The target was a SKP1-like protein from flowering plants (Mesangiospermae), a member of the family that links F-box proteins to SCF ubiquitin ligases. The binder was a nanobody, numbered here sequentially along the chain, as is the target.

Target sequence: MSSLKKISLRSSDGEVFEVEEAVALESQTIKFLIEDDCAGSDIPISNVTSNILAKVLEYLKRHVEADDKAADDKAAADNDLKVFDAEFVKVDQKTLFDLILAANYLNIKGLLDLTCQTVADMIKGKTPEEIRKTFNIKNDFTPEEEEEVRRENAWAFE

Starting nanobody: DVQLVESGGGLVQPGGSLRLSCAASGRTLSSDVVGWFRQAPGKAREFVVAIYRSTPIGDAVSLEGRFTISRDNAKNTVYLQINSLRPEDTAVYYCASLSILGLILFGNPDNADYWGQGTLVTVSS

The site lay on the target's C-terminal helices and their connecting loops, from Phe97 to Phe157. The nanobody approached it mainly through CDR2 and CDR3. All structures and binding outcomes below came from a model, and none was measured.

The first mutant was G58Y/S99Y. In CDR2, Gly58 had formed a backbone hydrogen bond with target Lys126, while Ser99 in CDR3 had no steady partner. The predicted effect was strongly negative. The pose shifted, both tyrosines merely grazed the target, and the hydrogen bond disappeared, as did one from binder Thr55 to target Gln117. A bulky ring may not fit where the backbones meet.

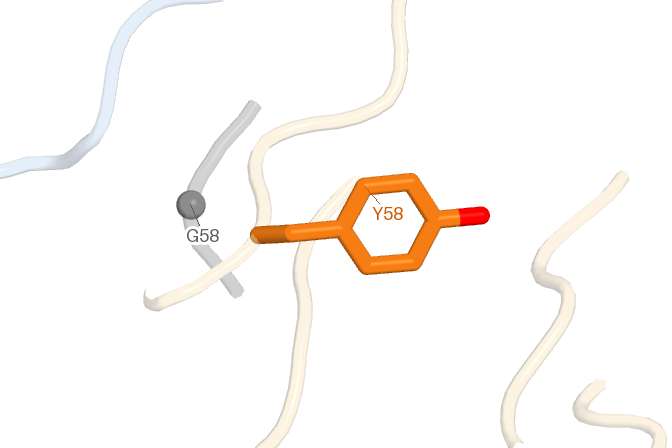
G58Y, with the old binder overlaid on the new pose; close-ups show old side chains in gray, new ones in orange and target residues, where drawn, in blue. Dashes in these pictures mark polar contacts in a single prediction; the text counts only contacts that most of the models share.

L101S/F106Y changed two CDR3 residues. Leu101 had rested against target Ile100, Asn104 and Phe157, and Phe106 against target Phe141, Glu146, Val149 and Arg150. The pair had a strongly negative predicted effect, and the model could not place the binder reliably. Both swaps added hydroxyls, which probably suited these largely nonpolar contacts poorly.

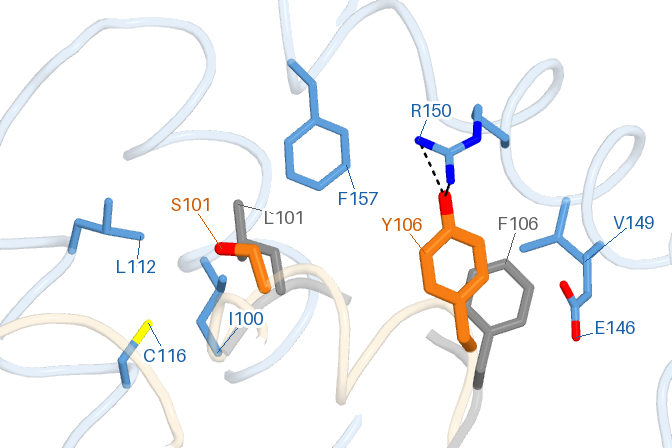
L101S/F106Y with target Ile100, Leu112, Cys116, Glu146, Val149, Arg150 and Phe157.

Y52I/S99V replaced CDR2's Tyr52, which lay against target Cys116 and Ala120, and the unengaged Ser99. In the prediction, the effect was sharply negative, with no dependable pose. Isoleucine may have covered the helix less well than a flat ring, though the valine could also have been responsible.

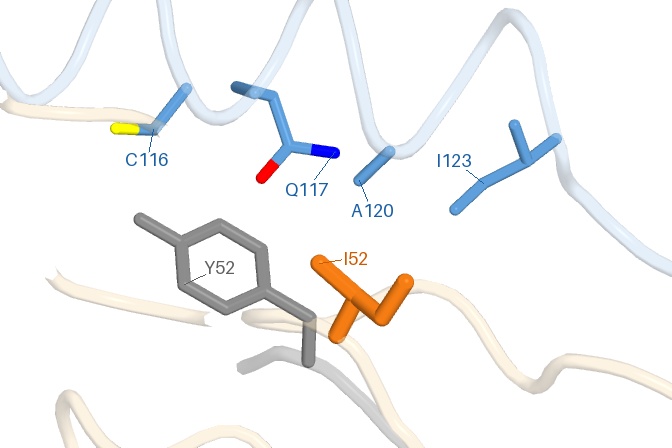
Y52I, overlaid on the earlier pose, with target Cys116, Gln117, Ala120 and Ile123.

G102A/A112P altered CDR3 positions that had no lasting target contact. The predicted effect was neutral, and the starting sequence remained the working design. Ala102 reached target Phe157, and salt bridges formed elsewhere with target Arg132 and Arg150. However, binder Leu105 left target Val149 and Asn153, so gains and losses may have cancelled.

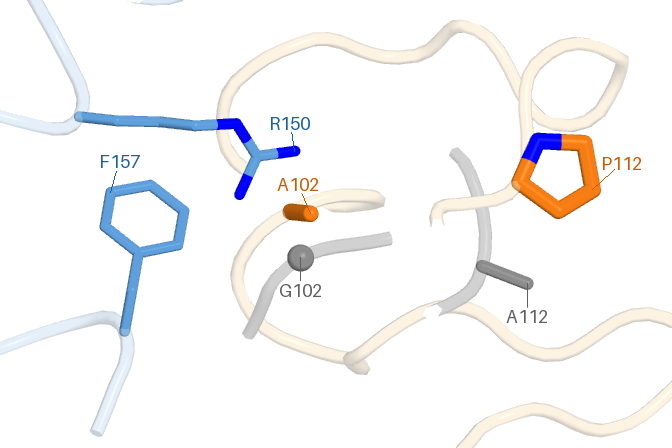
G102A/A112P with target Arg150 and Phe157.

Next came T55L/P109W. Thr55 in CDR2 had hydrogen-bonded to target Gln117 and touched Ala120 and Lys124, while Pro109 in CDR3 sat against target Pro128. This gave a large negative predicted effect. Leu55 lay against target Asp113, Cys116 and Gln117 but had no hydroxyl for the bond, and Trp109 met target Ile123 instead of Pro128. The larger side chains seemed to displace useful contacts.

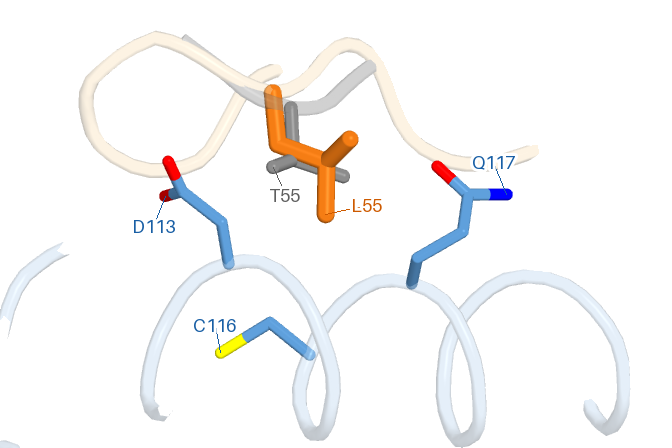
T55L, with the old binder overlaid on the new pose, beside target Asp113, Cys116 and Gln117.

Both swaps in R53K/P56V fell in CDR2. Arg53 had packed against and formed a salt bridge with target Asp113, and Pro56 had brushed target Lys124 and Gly125. The predicted effect was positive, and this mutant became the working design. Lys53 kept the salt bridge, Val56 made a backbone hydrogen bond with target Gly125, and binder Tyr52 added contact with target Gln117. The loop may have settled more closely, though neither swap was tested alone.

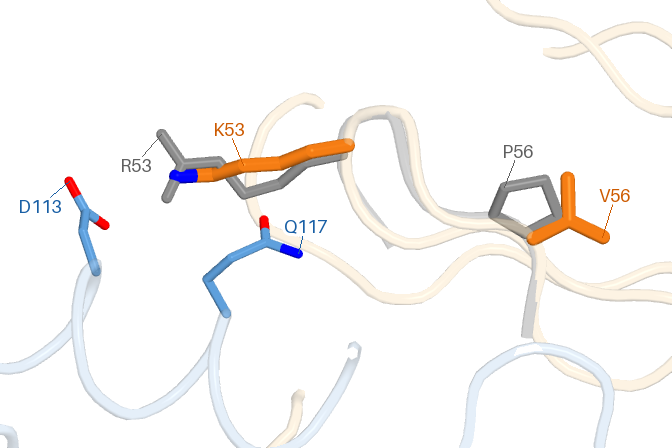
R53K/P56V with target Asp113 and Gln117.

S31G/I57G removed the side chains of Ser31 in CDR1, which skimmed target Lys109, and Ile57 in CDR2, which leaned on target Ile123. Its predicted effect was strongly negative. No reliable pose emerged, plausibly because a hydrophobic contact was gone and the glycines loosened the loops.

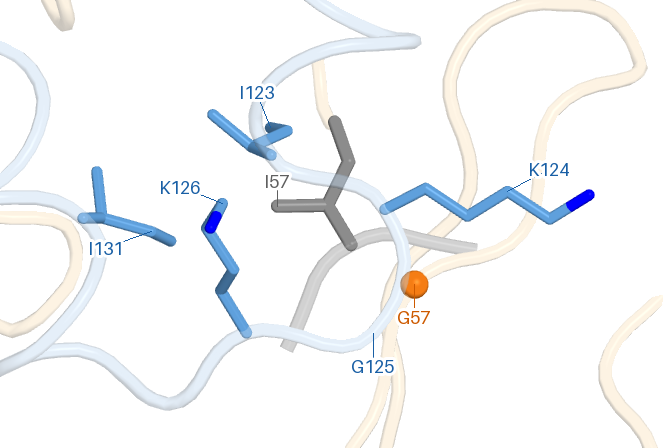
I57G with target Ile123, Lys124, Gly125, Lys126 and Ile131.

V56P/N111P restored proline in place of Val56, the backbone partner of target Gly125, and replaced CDR3's Asn111, which lightly touched target Glu146 and Arg150. The effect was predicted to be negative. Pro56 kept the backbone bond, so that bond did not require valine. Pro111 had no steady contact, and CDR3 lost packing against target Val119, Pro128 and Phe135, perhaps because proline constrained the loop.

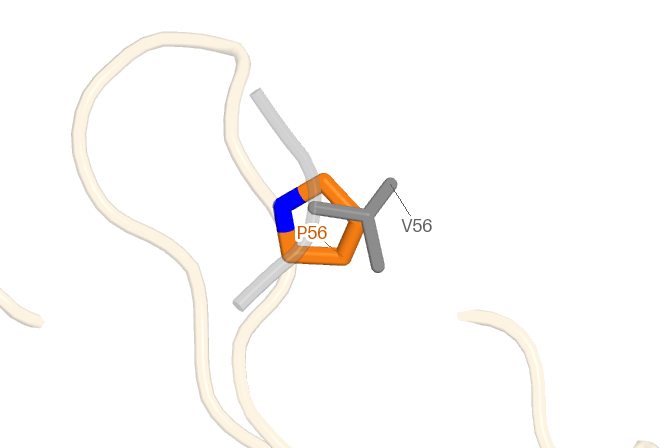
V56P, with no target residue near enough to draw.

G58Y/G107E replaced Gly58, bonded to the backbone of target Lys126, and CDR3's Gly107, loosely adjacent to target Pro128, Ile131, Arg132 and Ile137. A strongly negative effect was predicted. Glu107 formed a salt bridge with target Arg132, but the pose moved. The bonds to target Lys126 and Gln117 broke, and framework Phe47 left target Pro128. The resemblance to the first mutant suggested that Tyr58 disrupted CDR2.

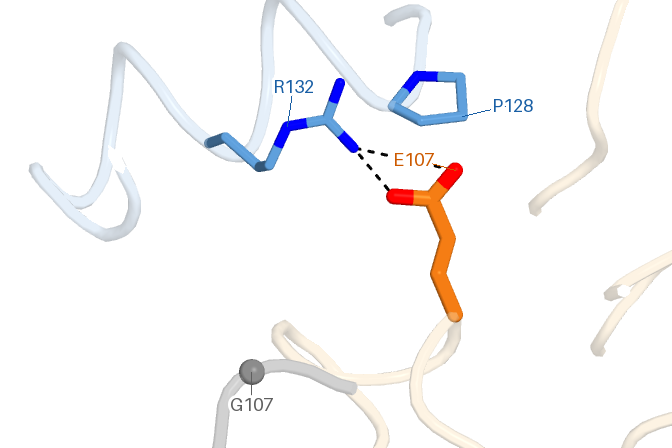
G107E, with the old binder overlaid on the new pose, beside target Pro128 and Arg132.

In S31Y/F106R, the outgoing residues were Ser31, barely reaching target Lys109, and Phe106, nestled among target Phe141, Glu146, Val149 and Arg150. The predicted effect came out negative. In a shifted pose, Tyr31 met target Phe157, while Arg106 lay near the like-charged target Arg150. Lost aromatic packing, possibly compounded by repulsion, was a likely cause.

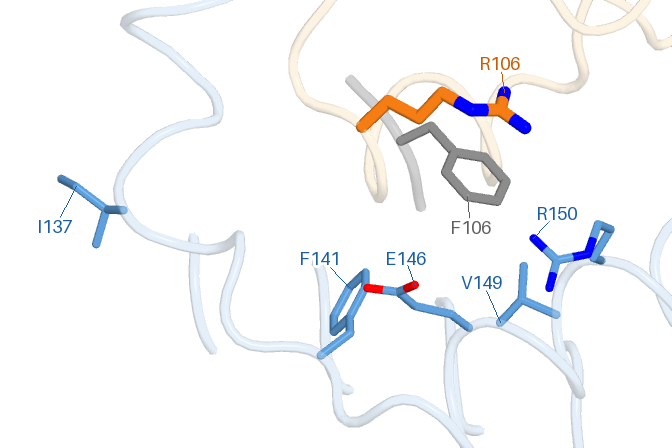
F106R with target Ile137, Phe141, Glu146, Val149 and Arg150.

I100M/G102R changed CDR3's Ile100, which touched target Cys116 and Val119, and Gly102, which had no steady partner. Here the predicted effect was positive, and the mutant took over as the working design. Met100 kept those contacts and added target Ala120, while binder Leu101 gained target Ala156. Flexible methionine may have followed the helix surface better. Arg102 sat near the like-charged target Arg150, so its contacts offered no explanation for the gain.

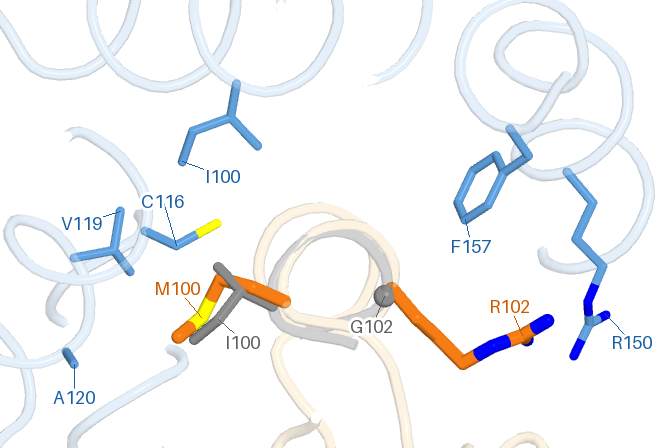
I100M/G102R with target Ile100, Cys116, Val119, Ala120, Arg150 and Phe157.

S99G/N108K involved CDR3 residues that only grazed the target, Ser99 at Phe157 and Asn108 at Arg132. The predicted effect was negligible, and the swaps were not kept. Gly99 had no steady contact, Lys108 formed a salt bridge with target Glu146, and the backbone of binder Gly107 bonded to target Arg132. These polar gains may have been offset by the cost of shedding water.

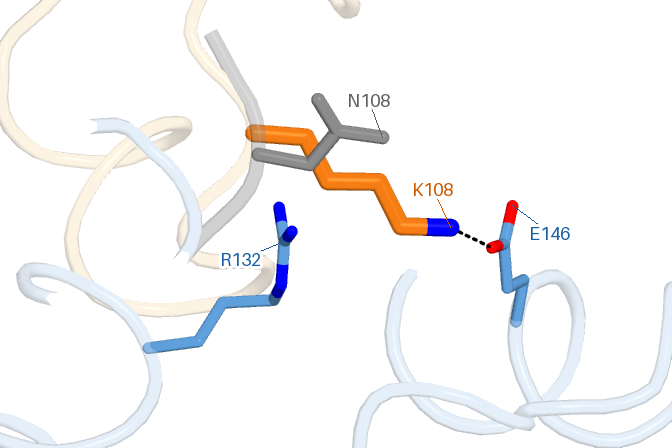
N108K with target Arg132 and Glu146.

G58N/I104Q replaced Gly58, still paired with target Lys126, and CDR3's Ile104, which lay among target Phe97, Ile100, Val119 and Phe135. The model predicted a strongly negative effect. Asn58 lost the backbone bond, as tyrosine had, and Gln104 retained only target Phe97 and Ile100. A polar amide probably fitted this hydrophobic pocket poorly, though either swap could have driven the loss.

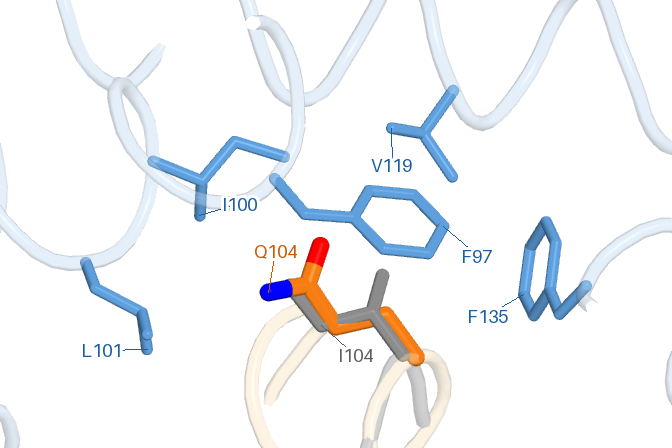
I104Q with target Phe97, Ile100, Leu101, Val119 and Phe135.

F106G/G107F moved a ring one place along CDR3. Phe106 had covered target Phe141, Glu146, Val149 and Arg150, while Gly107 had skirted the target between Pro128 and Ile137. The exchange had a negative predicted effect. Phe107 packed only against target Val149, Gly106 made glancing contacts, and binder Asn111 lost a hydrogen bond to target Arg150. The ring apparently could not do the same job from next door.

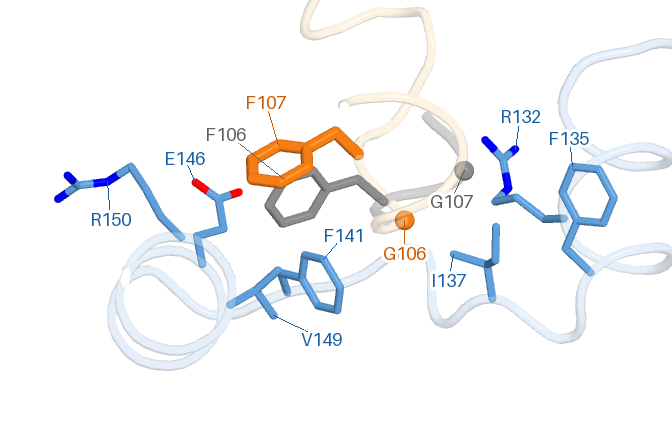
F106G/G107F with target Arg132, Phe135, Ile137, Phe141, Glu146, Val149 and Arg150.

V56Q/M100W replaced Val56, bonded to the backbone of target Gly125, and Met100, lying on target Cys116, Val119 and Ala120. Negative was again the direction of the predicted effect. Both new residues kept those contacts, but binder Leu101 lost target Ile100, and binder Ile104 lost target Val119 and Phe135. The bulky tryptophan may have crowded its neighbours.

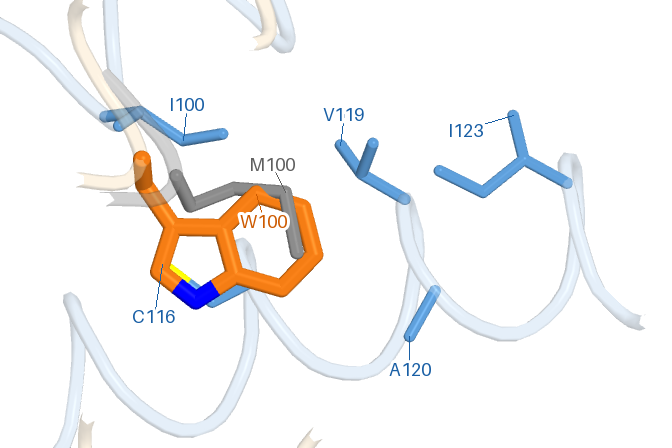
M100W with target Ile100, Cys116, Val119, Ala120 and Ile123.

The best design overall carried R53K/P56V/I100M/G102R. It was predicted to be far better than the starting nanobody, and its modelled interface was confident.

Final nanobody: DVQLVESGGGLVQPGGSLRLSCAASGRTLSSDVVGWFRQAPGKAREFVVAIYKSTVIGDAVSLEGRFTISRDNAKNTVYLQINSLRPEDTAVYYCASLSMLRLILFGNPDNADYWGQGTLVTVSS

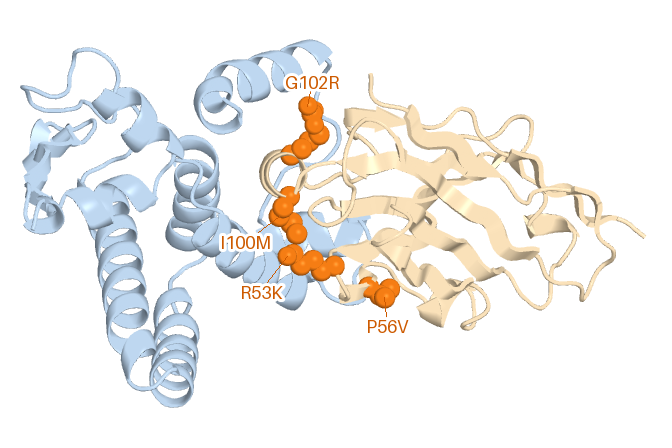
The final complex, with the target in pale blue, the binder in pale orange and side chains that differ from the start as orange spheres.

Because swaps came in pairs, preferences at single positions remained inferences. The predictions favored a nonpolar CDR3 on the target's hydrophobic helix faces: flexible Met100 against target Cys116, Val119 and Ala120, Leu101 and Leu105 against target Phe157, Ile104 in the pocket by target Phe97 and Phe135, and a phenyl ring at binder position 106 beside target Phe141 and Val149.

In CDR2, they favored aromatic Tyr52 on the target's Cys116 helix, a positive charge at 53 facing target Asp113, the Thr55 hydroxyl for target Gln117, and hydrophobic Ile57 against target Ile123. Val56 and Gly58 supplied backbone bonds to the target's Gly125 and Lys126. The predictions argued against side chains at binder position 58, polar replacements at 101, 104 or 106, and extra bulk as large as leucine at 55 or tryptophan at 100 and 109. Added salt bridges at the rim were not enough to improve predicted binding.